Changing an antibody Fv against a DUF7830 domain-containing protein

The target is a DUF7830 domain-containing protein from the thioautotrophic gill symbiont of Bathymodiolus thermophilus: MPTMTECIMNGNTISINKALTLRDQADNRGVNREDYLCTKCHKPVRAHKSGGSVGAHFEHHKRNPDCPFFKS

The starting binder is an antibody Fv: VH: QVQLVQSGAEVKKPGASVKVSCKASGYTFTDYDMHWVRQAPGQGLEYMGWINPESGRTNYAQKFQGRVTMTRDTSISTVYMEVRRLRSDDTAVYYCATISKGFSVWGQGTLVTVSS VL: DIVMTQSPSSLSASVGDRVTITCRASQNIYNYLHWYQHEPGKAPKLLIYAANKLQGGVTSRFSGSGSGTDFTLTISTLQPEDFATYYCLQYRYRPFTFGGGTKVDIK

Computed backbone of the complex, before any changes:
């Protein structure tokens, strides 16, 4: 099962850990989060912290069956 | 002093290969994808593809699939772009660049001339 | 691949003229568009990023507008140093794609 651990931010590939850091910084400053895009289908994704048995990852805002990360 | 410094001009025969280097300085090399763009004489800018310096992942525009290989050496903050099976229409100036929101650094360009 | 259609392919104008260059994307690219200035023998120079934001160190004679599929670069008062070729670049979808360019010649 492919887990999405990279995204596109401003045209560049960034890791889930960098995305979580930037998201938390934006939240703490009260400014808008940067947009994150799927590396395969280019649709919007969001970053999730690790929890339970699932490591930190990205998932689609809306399910995209045409994407190789189709369960996200 | 943010800069990208490329290797020097090359003259090649058809069928040969060329490998152009691009050394980054003044910024965190692994924070930005490195993009390659070329311009043949009398033509517009043509996007070739990218490499992520942290992971080494690459993606090539369809035209260059199978002939282009990009690699990096993070220890010296350098990206390499190789074109194999050169043809005369590969004659161009080749640029490495960062392409991001508000951050733009371009190499000085490397002329590759392919002639019999 | 996203097709960027840039118009016109060339133009001639006088110093002091207002110059307008357009790019049309084959599908919605939101604001993921850069404008570059390119002189032969030099590296391309970023003028406008994210459709309408002026890059640091770039004269305010340049401005960008538009979103979605239709984008415009404006030079408010053409100067002799603006003689160059201009390119739009979309970076919403990989692979990135350039417009065909607009060569600006001074009359």
């Amino acid at each position: 099962m492919p887990t999405m651990t990279e995204c596109i931010m401003n045209g560049n590939t960034i890791s889930i850990n960098k995305a979580l850091t930037l998201r938390d910084q934006a939240d703490n400053r009260g400014v808008n989060r940067e947009d994150y895009l799927c590396t395969k289908c280019h649709k919007p994704v969001r970053a999730h912290k690790s929890g339970g048995s699932v490591g930190a990852h990205f998932e689609h805002h809306k399910r995209n069956p045409d994407c190789p990360f189709f369960k996200s | 002093q943010v800069q990208l410094v490329q290797s020097g001009a090359e003259v090649k025969k058809p069928g040969a290969s060329v490998k152009v280097s691009c050394k980054a300085s003044g910024y965190t090399f692994t924070d930005y994808d490195m993009h390659w763009v070329r311009q043949a004489p009398g033509q517009g800018l043509e996007y070739m593809g990218w490499i992520n310096p942290e992971s080494g992942r690459t993606n090539y525009a369809q035209k260059f699939q199978g002939r282009v290989t990009m690699t990096r050496d993070t220890s010296i903050s350098t990206v390499y772009m190789e074109v194999r099976r050169l043809r005369s229409d590969d004659t161009a100036v080749y640029y490495c660049a960062t392409i991001s929101k508000g951050f733009s650094v371009w190499g000085q360009g490397t002329l590759v001339t392919v002639s019999s | 691949d996203i097709v960027m259609t840039q118009s016109p392919s060339s133009l001639s104008a006088s110093v002091g003229d207002r110059v307008t260059i357009t790019c049309r994307a084959s599908q919605n690219i939101y604001n993921y568009l850069h404008w570059y200035q390119h002189e032969p023998g030099k590296a391309p120079k970023l003028l406008i990023y994210a459709a309408n934001k002026l890059q640091g160190g770039v004269t305010s004679r340049f401005s960008g507008s538009g979103s979605g599929t239709d984008f415009t670069l404006t030079i408010s008062t053409l100067q002799p140093e603006d003689f160059a070729t201009y390119y739009c670049l979309q970076y919403r979808y990989r692979p990135f794609t350039f417009g065909g360019g607009t060569k600006v010649d001074i009359k």

The site centres on target residues N10 and G11, in a loop, and N12 and T13, in a strand. Around them lie strand residues E6 and I8, helix residue K18, and loop residues E34, D35, L37 and H42. Binder residues carry the label VH or VL, and target residues carry neither. Numbering runs sequentially along each chain.

Nothing here is measured: all structures and effects on binding are computed predictions. Each candidate is built on the best design so far, called the reference, and compared with it.

The first candidate carries VH D33N, in CDR-H1, and its predicted binding is far weaker than the reference's. The aspartate lies against N12 and T13 and hydrogen-bonds to both the backbone and side chain of T13, while its own backbone bonds to N12. With asparagine, no reliable complex emerges. The two are nearly the same size, so the likely problem is losing the charge or trading an acceptor oxygen for a donor group.

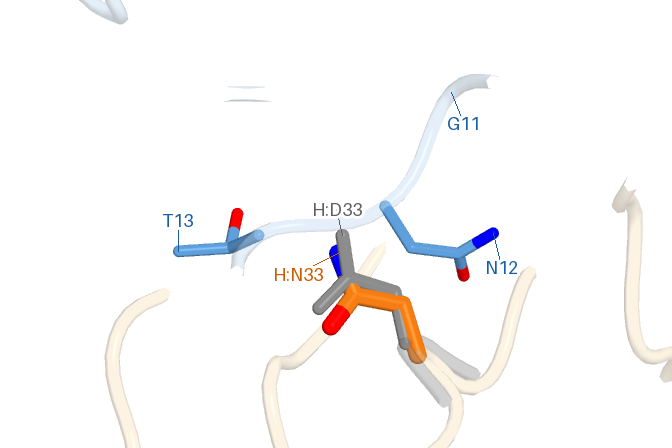
VH D33N laid onto the reference pose beside G11, N12 and T13, with the old side chain gray, the new one orange and target residues blue. Throughout, dashed lines are the polar contacts of just the one model drawn; the description keeps to bonds found in a majority of the models.

Next comes VL Y93Q, in CDR-L3, and predicted binding is essentially unaffected. Tyrosine rests against H42, and so does glutamine, which suggests that this contact needs no aromatic ring. The backbone hydrogen bond from VH I99 to N12 drops out, and the reference stays.

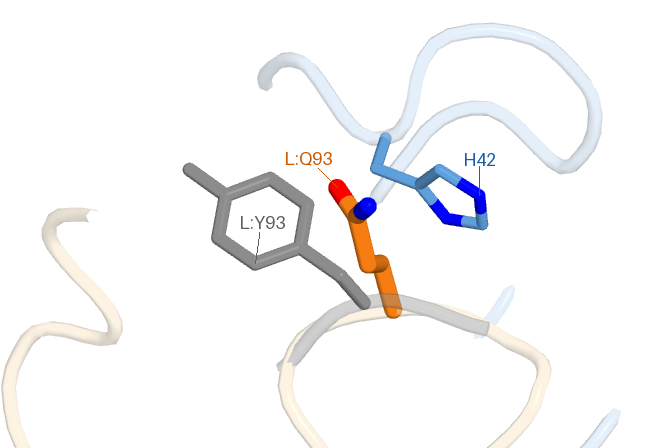
VL Y93Q beside target H42.

Relative to the reference, VH Y32R in CDR-H1 greatly weakens the modelled association. The tyrosine only grazes N12, yet the arginine candidate cannot be placed with confidence. So light a contact does not explain the loss, though a long, positive side chain might disturb the loop that presents VH D31 and VH D33.

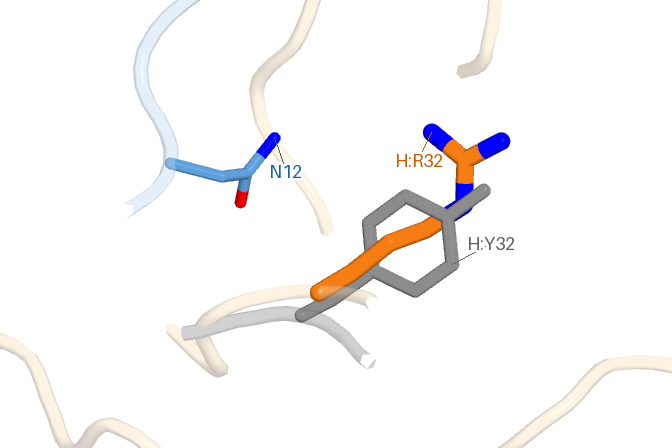
VH Y32R beside target N12.

The VL Y91R candidate, changed in CDR-L3, is predicted to be a far weaker binder than the reference. Tyrosine packs against N10, whereas arginine yields no dependable pose. A flexible, charged chain is probably a poor substitute for the broad ring, especially with the positive VH K101 also lying against N10.

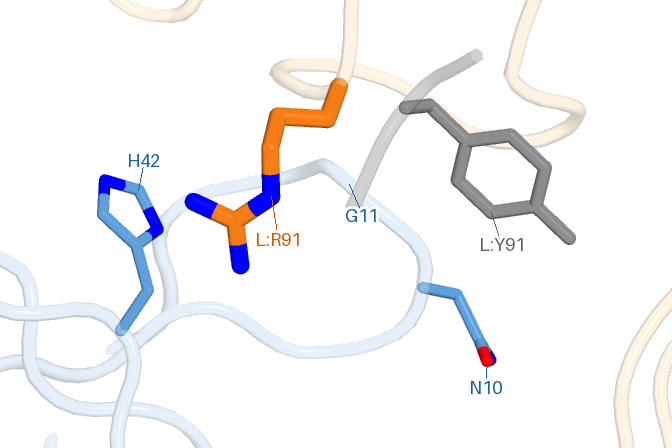
VL Y91R with target N10, G11 and H42.

With VH D31Q in CDR-H1 and VH S100G in CDR-H3, the Fv is expected to bind about as well as before. The salt bridge from VH D31 to K18 fades to a light touch, and the hydrogen bond from VH S100 to N12 gives way to faint contact with N10 and N12. Both bonds seem dispensable in this pairing, though one change could be offsetting the other. Neither is kept.

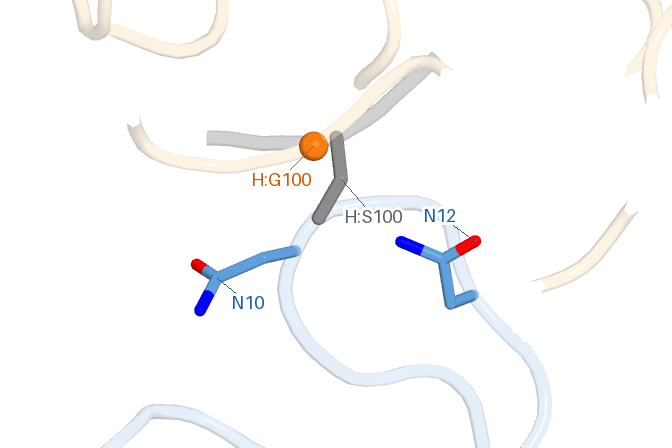
VH S100G with target N10 and N12.

The next candidate combines VH S100Q with VL Y32F, in CDR-L1, and its predicted binding is weaker than the reference's. Beforehand, the serine bonds to N12 and the tyrosine leans on L37; afterwards, the placement is uncertain. Glutamine may be too long for the space beside N12, or the tyrosine hydroxyl may matter, but the pair cannot tell us which.

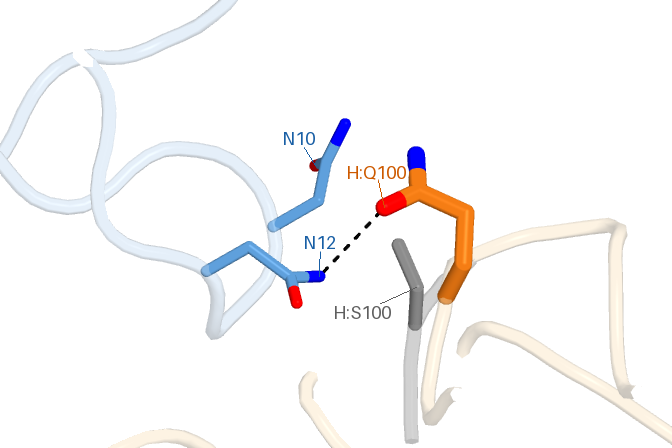
VH S100Q with target N10 and N12.

Here VH D33S is examined together with VH I99K, in CDR-H3, and predicted binding is sharply diminished. No trustworthy pose remains. Serine probably cannot reproduce the aspartate's bonds to T13. VH I99 bonds to N12 through its backbone, which lysine could also do, so any harm from that change may come through charge or loop shape.

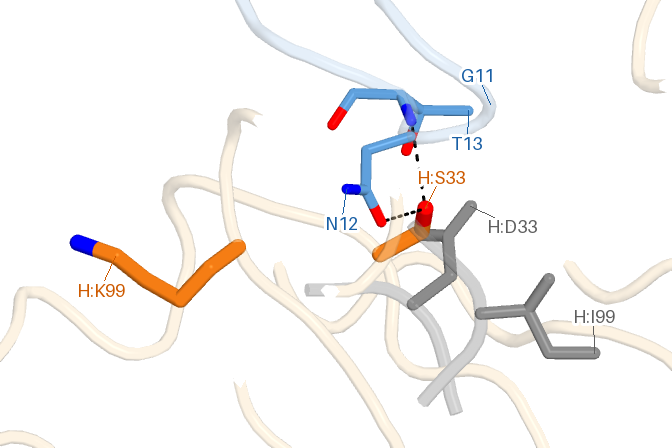
VH D33S and VH I99K with target G11, N12 and T13.

Compared with the reference, VL R94G in CDR-L3 greatly weakens the predicted association. The arginine ties several parts of the site together: it packs against I8, hydrogen-bonds to T13 and the G11 backbone, and uses its own backbone to bond to H42. The glycine candidate has no convincing pose, plausibly because it removes that long reach and loosens the loop.

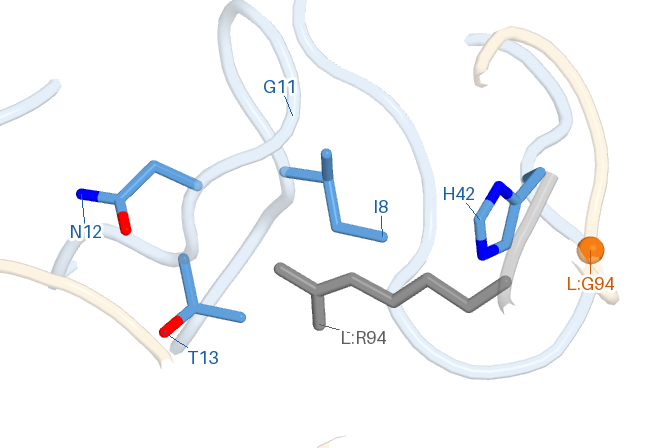
VL R94G with target I8, G11, N12, T13 and H42.

The candidate with VH D33S and the CDR-H3 change VH K101P is modelled as a far weaker binder, with no settled position on the target. The lysine lies along N10 and forms a salt bridge with E34. Proline cannot make that bridge and restricts the backbone, but its effect cannot be separated from the loss of the aspartate at T13.

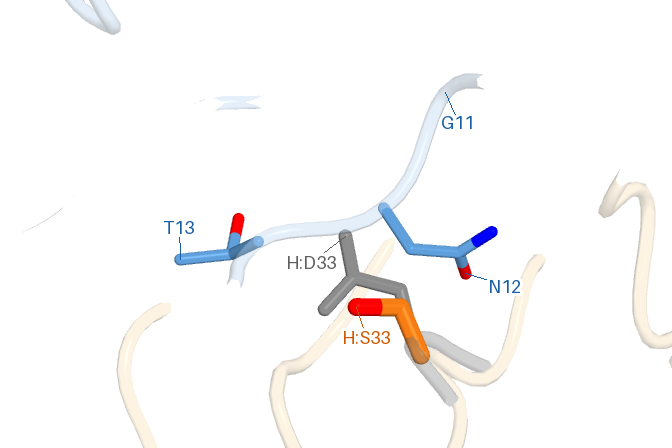
VH D33S laid onto the reference pose beside target G11, N12 and T13.

With VH E54P and VH S55A in CDR-H2, the Fv is expected to bind better. VH position 54 has no steady target contact before or after, and VH position 55 only brushes E6 either way, so their contacts do not explain the gain. Proline may stiffen the loop carrying VH N52 and VH R57, or removing glutamate may ease repulsion from E6. Both changes are carried forward in the new reference.

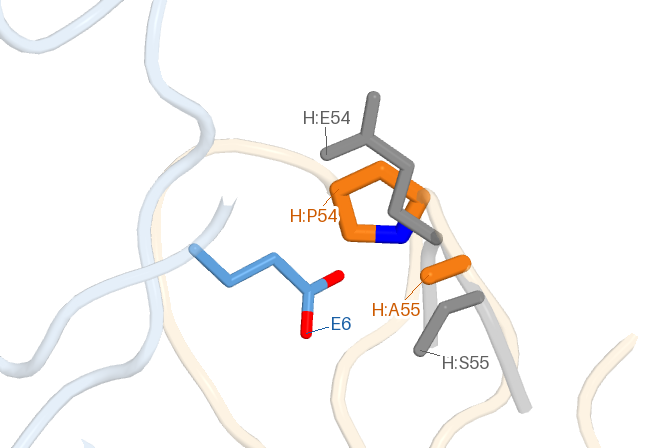
VH E54P and VH S55A with target E6.

The VH Y32N candidate is assessed next, and its predicted binding is weaker than that of this reference. Asparagine grazes N12 as tyrosine does, but its surroundings shift. The VH D31 backbone gains a bond to N12, and the VH K101 backbone gains one to the N10 backbone. Meanwhile VH D33 stops packing against N12, VH I99 loses its bond to N12, and VH N52 loses a bond it makes to the T13 backbone in the reference. The trade appears unfavorable.

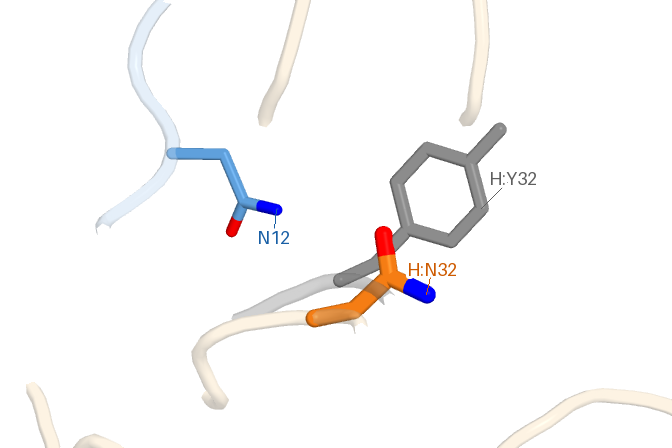
VH Y32N beside target N12.

Here VH N52M and VH R57S, both in CDR-H2, are examined, and predicted binding is greatly diminished. The asparagine sits against T13 and bonds to its backbone, while the arginine forms a salt bridge with E6. Methionine lacks the amide and serine lacks the reach and charge, so either could explain why no reliable complex is found.

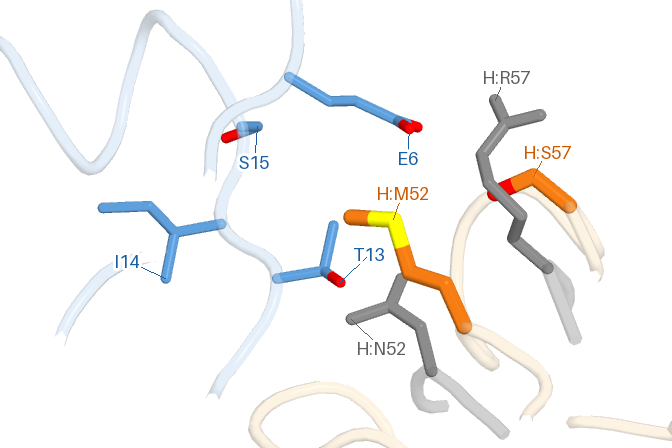
VH N52M and VH R57S with target E6, T13, I14 and S15.

Relative to the reference, VH D31S weakens the computed association. The salt bridge to K18 disappears, serine makes no lasting contact, and VH I99 loses its backbone bond to N12. Charge may not be the whole story, because glutamine here is tolerated alongside VH S100G. That longer side chain still just reaches K18, or its companion change may compensate.

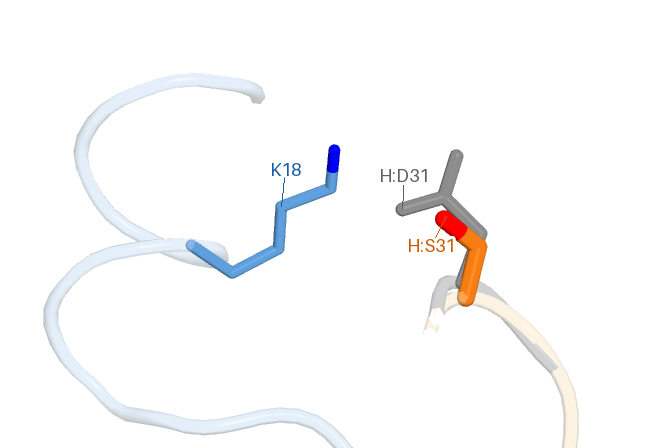
VH D31S with target K18.

The VH D33Q candidate is predicted to be a far weaker binder than the reference. The aspartate's network with N12 and T13 gives way to an uncertain pose. Since a longer amide fares as poorly as asparagine, the position seems to need the carboxylate itself.

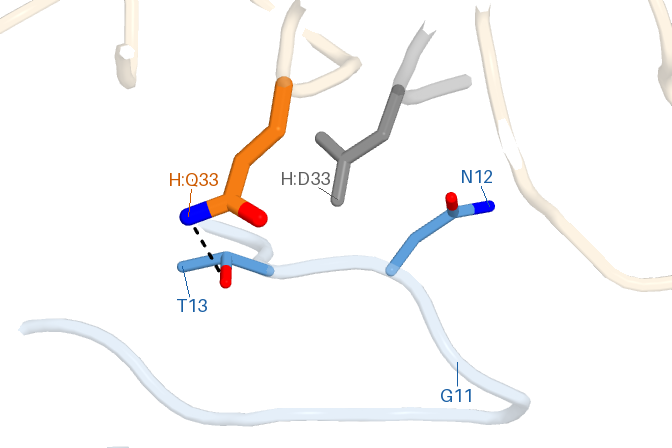
VH D33Q with target G11, N12 and T13.

With VH Y32T in place, the Fv is expected to bind about the same. Threonine turns the tyrosine's faint contact with N12 into a hydrogen bond, and VH H35 gains one too, but VH S100 and the VH D33 backbone lose theirs. N12 apparently exchanges partners without net benefit, and the reference keeps its tyrosine.

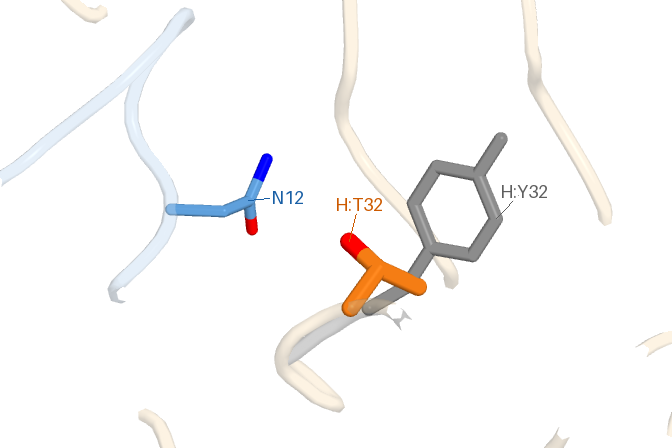
VH Y32T beside target N12.

The next candidate carries VH H35Q, in CDR-H1, and its predicted binding is stronger than the reference's. Histidine and glutamine both just skim G11 and N12, so no new contact accounts for the gain. The more flexible polar side chain may fit better beneath the binding loops. The change is kept.

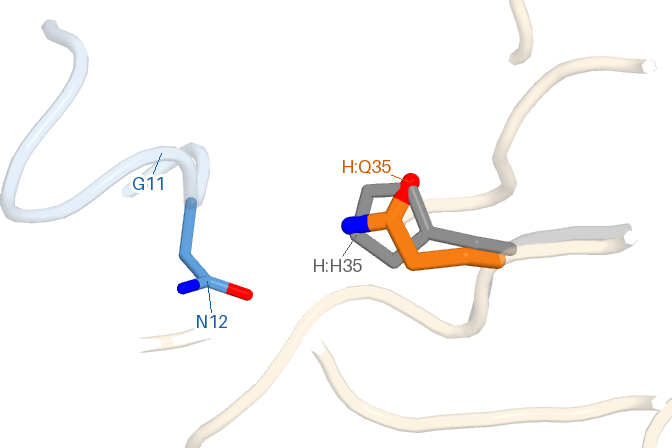
VH H35Q with target G11 and N12.

The best design overall carries VH H35Q, VH E54P and VH S55A, with VL unchanged: VH: QVQLVQSGAEVKKPGASVKVSCKASGYTFTDYDMQWVRQAPGQGLEYMGWINPPAGRTNYAQKFQGRVTMTRDTSISTVYMEVRRLRSDDTAVYYCATISKGFSVWGQGTLVTVSS VL: DIVMTQSPSSLSASVGDRVTITCRASQNIYNYLHWYQHEPGKAPKLLIYAANKLQGGVTSRFSGSGSGTDFTLTISTLQPEDFATYYCLQYRYRPFTFGGGTKVDIK

It is predicted to bind far better than the starting Fv, although confidence in its modelled interface is moderate.

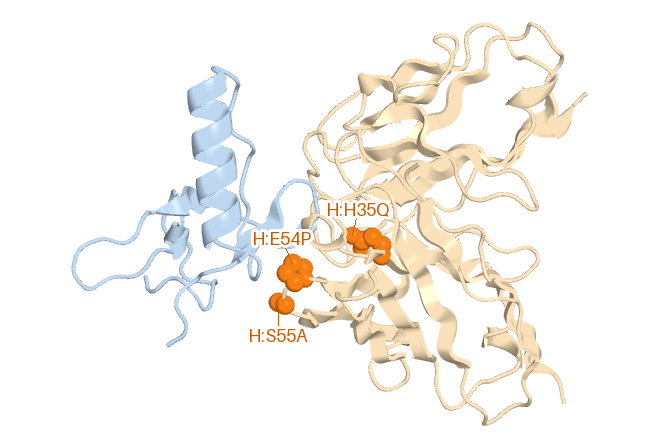
The whole final complex, with the target pale blue, the binder pale orange and the side chains of VH H35Q, VH E54P and VH S55A as orange spheres.

For this target, the predictions favor a binder that surrounds N10 to T13 with well-placed hydrogen bonds and packing. The clearest needs are an aspartate at VH 33 for T13, an arginine at VL 94 spanning I8, G11 and T13, and a tyrosine rather than arginine at VL 91 against N10. The amide of VH N52 and the positive charges of VH R57 and VH K101, facing E6 and E34, also look worth keeping, though that evidence comes from paired changes. Opposite K18, aspartate at VH 31 is preferred to serine, while VL 93 accepts either tyrosine or glutamine against H42.

The predicted gains lie at positions with little direct contact: glutamine at VH 35, and proline with alanine at VH 54 and 55. The predictions argue against neutralizing VH D33, stripping the side chain from VL R94, or placing arginine or asparagine at VH 32, where tyrosine and threonine both serve.